Reading the interface of a minibinder against a DUF1836 protein

The binder covers a mostly helical surface of the target, a DUF1836 domain-containing protein from Paenibacillus, where hydrophobic side chains lie among polar and charged ones. It is a 68-residue minibinder that meets this surface mainly with its first helix.

Target sequence: MSKPKPLTIPSVRQTHAKQFGDREKVELKSGHYLFVQKSFAKTNIQRFLAEYIEILEQLKKNHVDSSVMQNITFVYYMLLLRHFTSLTAIPSKVEEMIEVCGKLIDLDILEQVLNAFDPKELEKMNAYIRKIEENSRQIGQQVGELLNSAAAAEQ

Starting binder: QNSEETRLFLARNATQLALTFLWFKYEEAADNDSEYGKEAREQLKEGIEILEEEIKELEEMLEEAKKE

The predicted pose of the binder on its target:
Amino acid sequence: MSKPKPLTIPSVRQTHAKQFGDREKVELKSGHYLFVQKSFAKTNIQRFLAEYIEILEQLKKNHVDSSVMQNITFVYYMLLLRHFTSLTAIPSKVEEMIEVCGKLIDLDILEQVLNAFDPKELEKMNAYIRKIEENSRQIGQQVGELLNSAAAAEQ
Amino acid sequence: QNSEETRLFLARNATQLALTFLWFKYEEAADNDSEYGKEAREQLKEGIEILEEEIKELEEMLEEAKKE
């Protein structure tokens, strides 16, 4: 019988890498390929959501129209790809994100990548969003906690 | 499995977060009784209504996509 092993920082890193380090190679119709995360770590989900909210804060538009809606959706797709695929070089500037997203759409790449994500992992992210919605009237504290948690995880 | 379903699911999530953000900004503006604060609340309320309608439309489209 094997003995229980001690919890150590190396063993944490090994266990984490085993659980969240697996990626799937996705071959695209264009002949290109990329890697997509199979499992989404909680701190990566938190960082992704916090970054999206920070970009919303930087947008100085109180008026919402169809152009604004397209921009926030494109930003969301680009952040999803940057955090959970090998496309980590996707730019941080909003205008450049929108340009890249449009090109990925024109090349029929965006749809293929989005479909490669595990629906169970996408549902994990939805659960965070639903919790934020449920507490929307007490938003300052809930949004603040999400941003603080994501900032701490980046360390 | 359905590519349209996945796209709509993600679009709804992005829109829901944006709606939550606008409510947060609305709550921030609620403590400001200046003309700027009142104007900001009016603009935010208009945006909130637009996003609420978009979410309703996305949910209808998502439900239709699932029937496929």

All structures and binding changes here are computed, with none measured in the lab. Each design is made from and compared with the template, the best design so far. Replacements always refer to the binder.

1. Problem: What does A18K do to the starting binder? Solution: It is predicted to boost binding. Binder Ala18 only grazes target Tyr52, Leu56 and Ile72, whereas lysine lies against target Met69 and Ile72, probably using its long hydrocarbon stem. The binder also shifts, leaving target Glu111 and gaining contacts with target Asn115, Phe117 and Pro119, so the benefit may not be purely local. This design becomes the template.

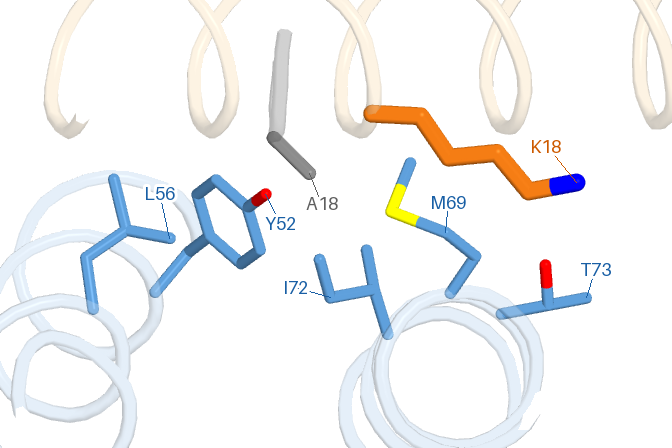
A18K near target Tyr52, Leu56, Met69, Ile72 and Thr73, with the old side chain gray, the new one orange and target residues blue. Here and below, any dashes link polar atoms that lie close in one sampled model; only those that persist from model to model count as bonds in the text.

2. Problem: How does E5D + Y26E compare with the template? Solution: It scores far below, and the model cannot place it reliably. In the template, binder Glu5 rests on target Pro119 and binder Tyr26 on target Gly140. Aspartate has less reach, and glutamate swaps a flat ring for a charge. Either could be responsible, and neither is kept.

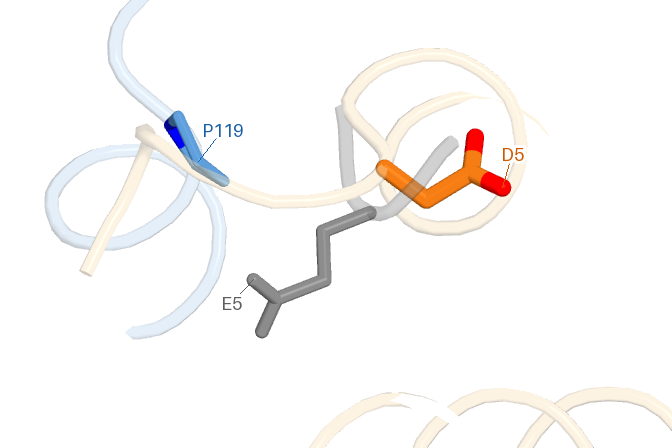
E5D beside target Pro119, with the variant laid onto the earlier pose.

3. Problem: What follows from L17K? Solution: Predicted binding diminishes sharply, and no dependable pose emerges. Binder Leu17 nestles among target Tyr52, Tyr76 and Ile129, with a backbone hydrogen bond to Tyr52. Lysine would probably bury a charge there without a partner. Leucine stays.

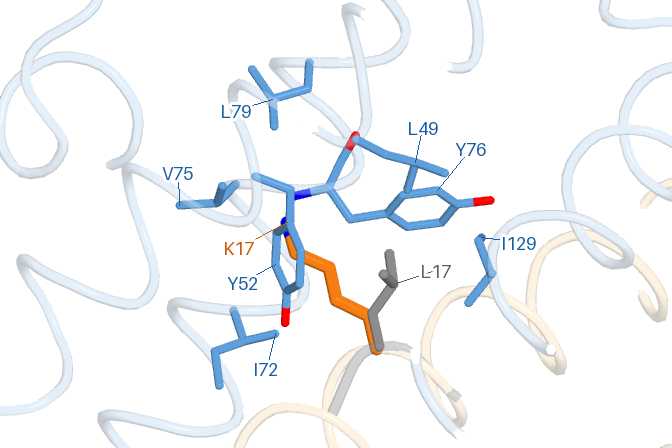
L17K laid onto the earlier pose, among target residues including Tyr52, Tyr76 and Ile129.

4. Problem: How does L22N + K25L fare? Solution: The pair is expected to reduce affinity. Binder Leu22 covers target Val64 and Met69, while polar asparagine merely brushes Met69. Binder Lys25 hydrogen-bonds to the backbone of target Lys60 and Asn62 and leans on Lys60 and Val64; leucine retains only the packing against Lys60. Both positions give up contacts, and the template stands.

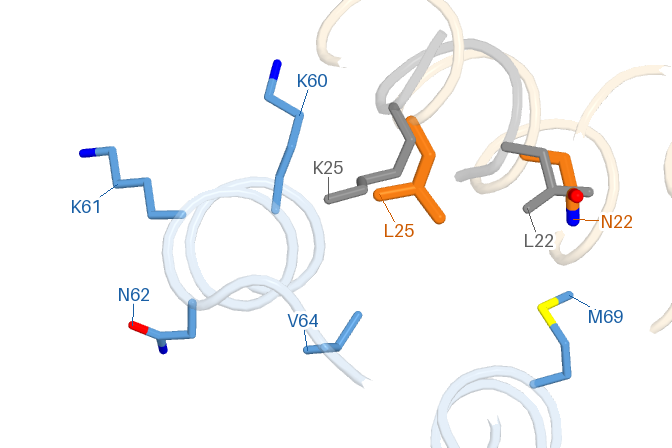
L22N + K25L beside target Lys60, Asn62, Val64 and Met69.

5. Problem: Where does R12K + F21E rank? Solution: It scores far below the template, with no trustworthy pose. Binder Arg12 hydrogen-bonds to target Asn126, and binder Phe21 fills a hydrophobic patch of target Leu56, Leu59, Val68, Met69 and Ile72. Putting a carboxylate into that patch seems more disruptive than exchanging one basic residue for another, though the two are not separated. Both are dropped.

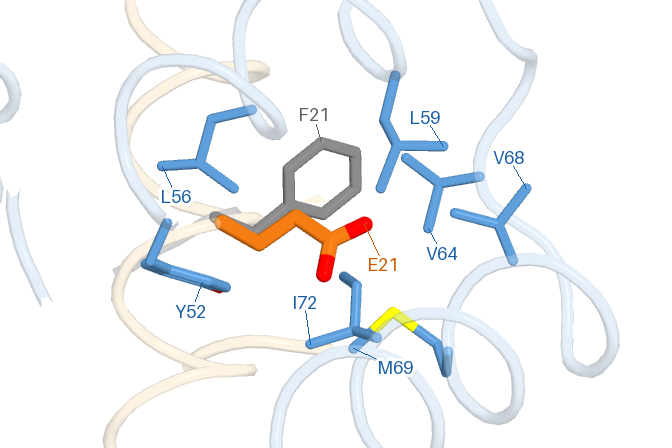
F21E laid onto the earlier pose, near target Leu56, Leu59, Val68, Met69 and Ile72.

6. Problem: What is the effect of N2R + R12L? Solution: Affinity is expected to be enhanced. Binder Asn2 hardly reaches target Pro119, but the longer arginine rests on it. At binder position 12, leucine trades the hydrogen bond to target Asn126 for packing and removes a positive charge near target Arg130. Added contact and reduced repulsion may both contribute. This design is the new template.

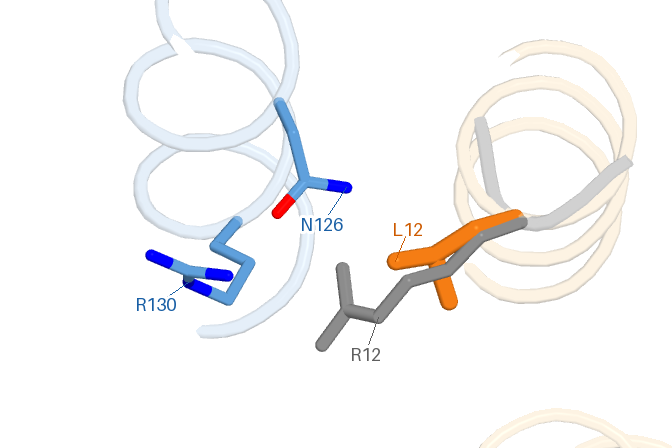
R12L beside target Asn126 and Arg130.

7. Problem: What happens with L17I? Solution: It is predicted to diminish binding greatly, leaving the pose uncertain. Isoleucine is as hydrophobic as leucine but branches closer to the backbone. The hollow formed by target Tyr52, Tyr76 and Ile129 therefore appears sensitive to shape as well as polarity. The template keeps Leu17.

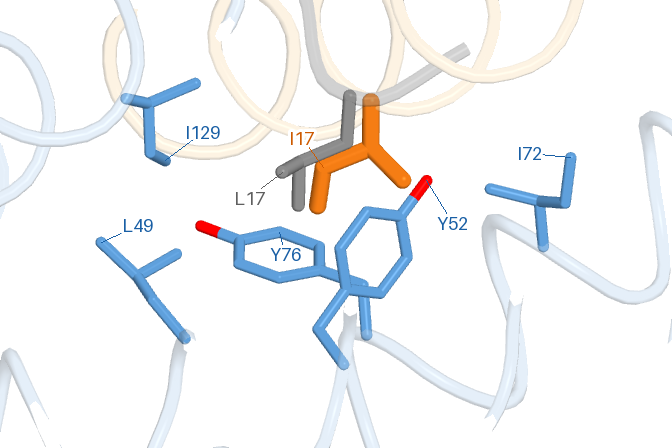
L17I laid onto the earlier pose, near target Leu49, Tyr52, Ile72, Tyr76 and Ile129.

8. Problem: How does L10F + Q16R perform? Solution: It scores below the template. Phenylalanine keeps binder Leu10's contacts with target Tyr76, Leu114 and Leu122, and adds Tyr77, Leu80 and Phe117. Where binder Gln16 makes only glancing contact, arginine packs on target Ile129 and Arg130 and forms a salt bridge with Glu133, despite Arg130's like charge. However, binder Thr6 loses target Asn115 and Phe117, and binder Asn13 loses its hydrogen bond to target Leu122. The bulkier ring may pry these neighbors away. The pair is not adopted.

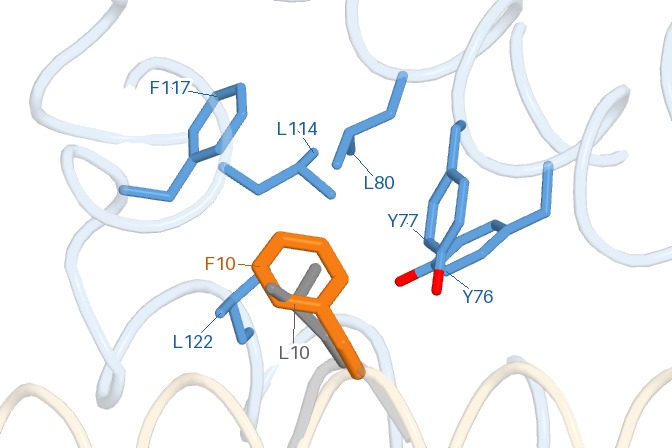
L10F among target Tyr76, Tyr77, Leu80, Leu114, Phe117 and Leu122.

9. Problem: What does F9Y change? Solution: Predicted binding stays about level. Like binder Phe9, tyrosine lies on target Pro119, Leu122 and Glu123, and it adds contact with Asn126 and a hydrogen bond to Glu123. That bond may do little more than replace bonds to water. Phe9 remains.

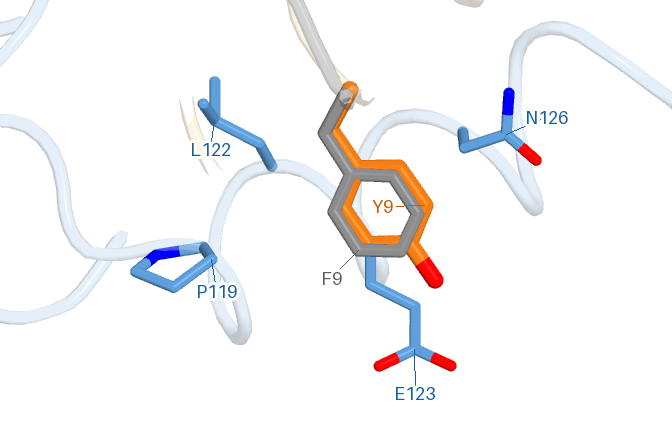
F9Y beside target Pro119, Leu122, Glu123 and Asn126.

10. Problem: What is the outcome of A14I? Solution: A large reduction in affinity is expected. Binder Ala14 sits against target Tyr76, but isoleucine ends up at target Leu56, Glu57 and Lys60, while binder Leu22 loses target Met69. This suggests that a branched side chain cannot fit alanine's space and forces the helix to resettle. Alanine is retained.

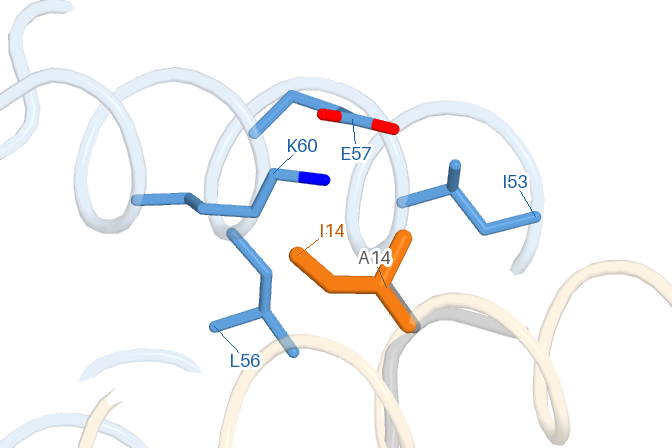
A14I near target Ile53, Leu56, Glu57 and Lys60, with the old binder laid onto the new pose.

11. Problem: How does Y26W + E27H compare? Solution: It scores about the same as the template. Binder Tyr26 touches target Gly140, and binder Glu27 touches target Ile139. The new rings preserve these contacts and add backbone hydrogen bonds, tryptophan to Gly140 and histidine to Gly140 and Ser136. The contacts do not explain the lack of gain, and the template is unchanged.

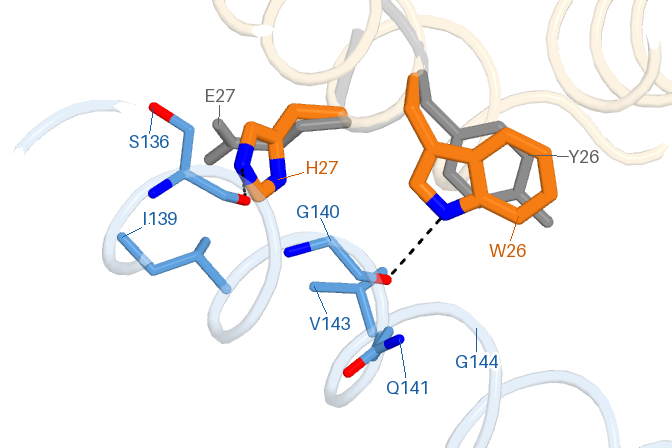
Y26W + E27H along target residues including Ser136, Ile139 and Gly140.

12. Problem: What does Q16R + L19I + T20I do? Solution: The combination is predicted to boost binding. Arginine turns binder Gln16's faint contacts into packing on target Ile129 and Arg130, a hydrogen bond to Asn126 and a salt bridge with Glu133. Binder Ile19 touches target Glu133 as leucine does, and binder Ile20 settles on target Ile132 and Glu133, which threonine only skims. These gains seem to outweigh like charges (binder Arg16 near target Arg130, binder Glu52 near target Glu133) and binder Trp23's lost contact with target Gln141. Since Q16R also appears in design 8, it cannot take sole credit. All three enter the template.

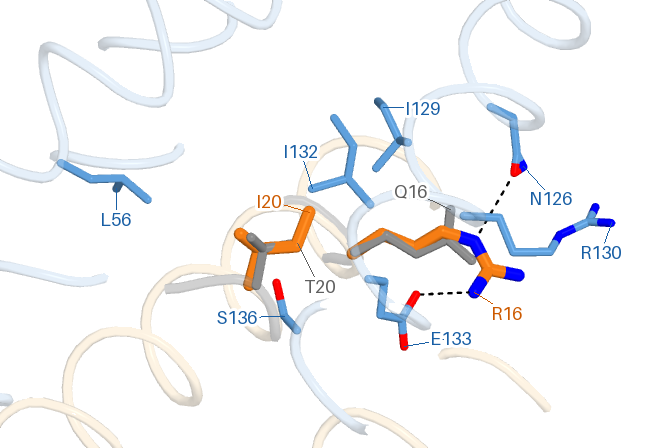
Q16R + T20I near target Asn126, Ile129, Arg130, Ile132 and Glu133.

13. Problem: What follows from K25V? Solution: Expected affinity is essentially unchanged. Valine gives up binder Lys25's hydrogen bonds to target Lys60 and Asn62 and touches only target Val64, which binder Leu22 now leaves. A new salt bridge from binder Glu28 to target Lys60 may compensate. Lysine's bonds thus look dispensable, hinting that design 4 suffers more from L22N. The template keeps Lys25.

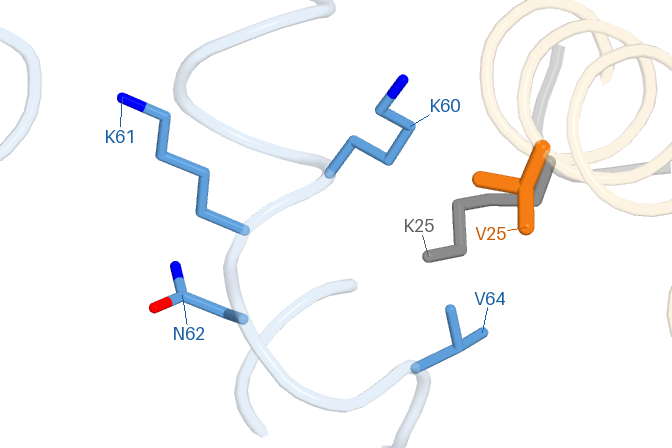
K25V beside target Lys60, Lys61, Asn62 and Val64.

14. Problem: How does E4L + L17I + F24M fare? Solution: It scores below the template. Binder position 4 has no lasting target contact with either residue. Binder Ile17 keeps target Tyr52 and Ile129 and reaches Phe48 and Leu49, but loses Tyr76 and the backbone hydrogen bond to Tyr52. Methionine touches target Ile53, whereas binder Phe24 covers Leu56 and Lys60. Binder Glu5 and Phe9 also leave target Pro119. Isoleucine finds a pose here, unlike in design 7, but again seems to fit differently from leucine. None is kept.

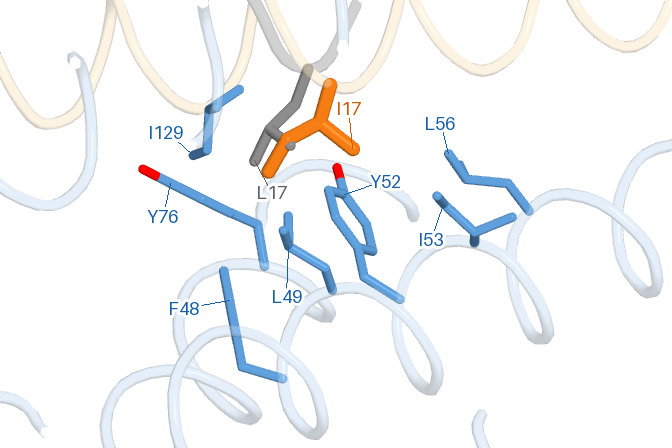
L17I among target residues including Phe48, Leu49, Tyr52, Tyr76 and Ile129.

15. Problem: What is the effect of L12F + F21M + L51V? Solution: Binding is predicted to diminish steeply. Binder position 12 loses target Asn126, and position 51, on the second helix, loses its slight touch on target Met69. Methionine contacts target Leu56 and Glu57, abandoning most of the hydrophobic patch under binder Phe21. The pose shifts, and binder Thr6 lets go of target Asn115 and Phe117. Losing the ring is a plausible cause, as in design 5, but neither design isolates it. The template stands.

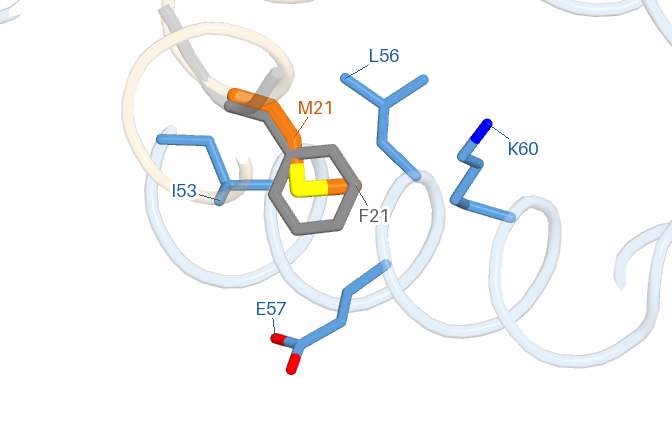
F21M near target Ile53, Leu56, Glu57 and Lys60, with the old binder laid onto the new pose.

16. Problem: Where does K18Y + I20A + K66L rank? Solution: Below the template. In the template, binder Lys18 packs on target Met69 and Ile72 and hydrogen-bonds to Thr73; tyrosine keeps only Ile72 and turns to Leu56 and Val68. The small alanine at binder position 20 keeps target Ile132 but loses Glu133, and leucine cannot form binder Lys66's salt bridge with target Glu123. The binder also slides from target Pro119 toward Glu111. Any of these could matter, and all three replacements are dropped.

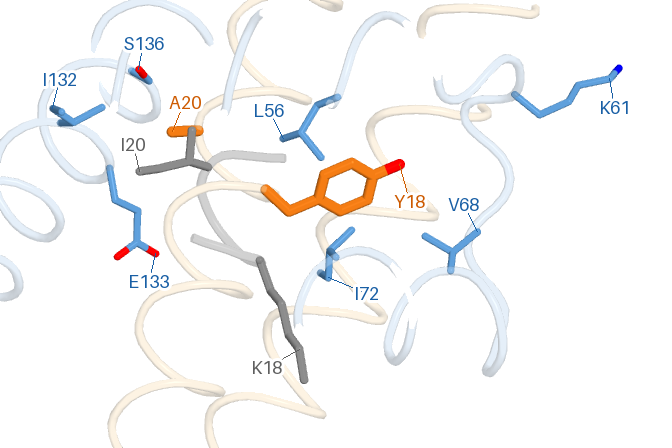
K18Y + I20A near target Leu56, Val68, Ile72, Ile132 and Glu133.

17. Problem: What does N13R + E27A do? Solution: It is expected to reduce affinity greatly. Binder Asn13 hydrogen-bonds to target Tyr76 and the backbone of Leu122. Arginine still packs on target Tyr76, Asn126 and Ile129, but exchanges those bonds for a salt bridge with Glu123 and a hydrogen bond to Asn126. Alanine scarcely reaches target Ile139, on which binder Glu27 rests, and binder Thr6 and Leu12 lose contacts too. Asparagine's short reach may be what seats the helix, although E27A could share the blame. Neither is adopted.

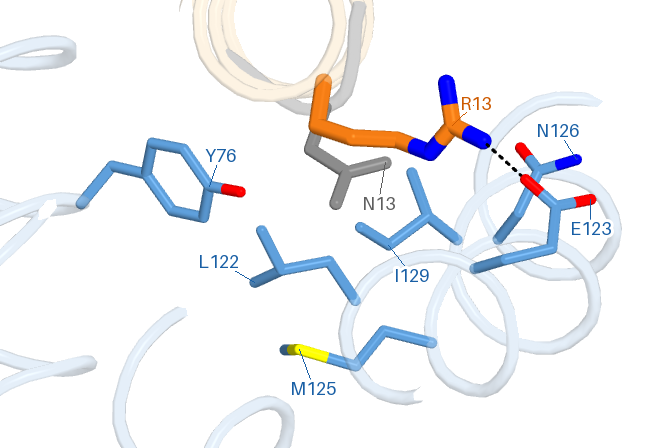
N13R among target Tyr76, Leu122, Glu123, Met125, Asn126 and Ile129.

The best overall is design 12, which carries N2R + R12L + Q16R + A18K + L19I + T20I. It scores far above the start and has a confidently predicted interface.

Final binder: QRSEETRLFLALNATRLKIIFLWFKYEEAADNDSEYGKEAREQLKEGIEILEEEIKELEEMLEEAKKE

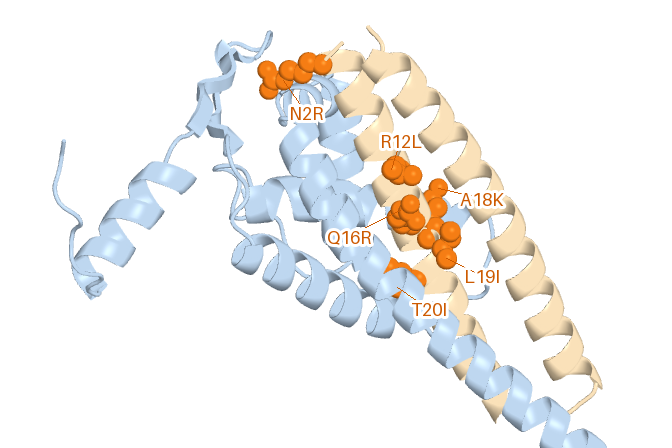
The final complex, with the target pale blue, the binder pale orange and side chains that differ from the start as orange spheres.

Against this target, the predictions favor a helix with a closely fitted center. Single replacements support leucine at binder position 17, among target Tyr52, Tyr76 and Ile129, a small alanine at 14 against Tyr76, and lysine over alanine at 18, by Met69 and Ile72. Combined replacements suggest, less firmly, phenylalanine at binder position 21 for the patch around target Leu56 and Ile72, leucines at 10 and 22, and asparagine at 13 for its bonds to target Tyr76 and Leu122.

Around that center, the favored designs place arginine at binder position 2 by target Pro119, leucine at 12 near Arg130, arginine at 16 facing Glu133, and isoleucine at 20 on Ile132. Binder positions 9 and 25 to 27 accept some replacements without predicted gain. The predictions argue against charge in the hydrophobic sites at 17 and 21, branching next to the backbone at 14 and 17, and new contacts that come at the cost of binder Thr6's hold on target Asn115 and Phe117.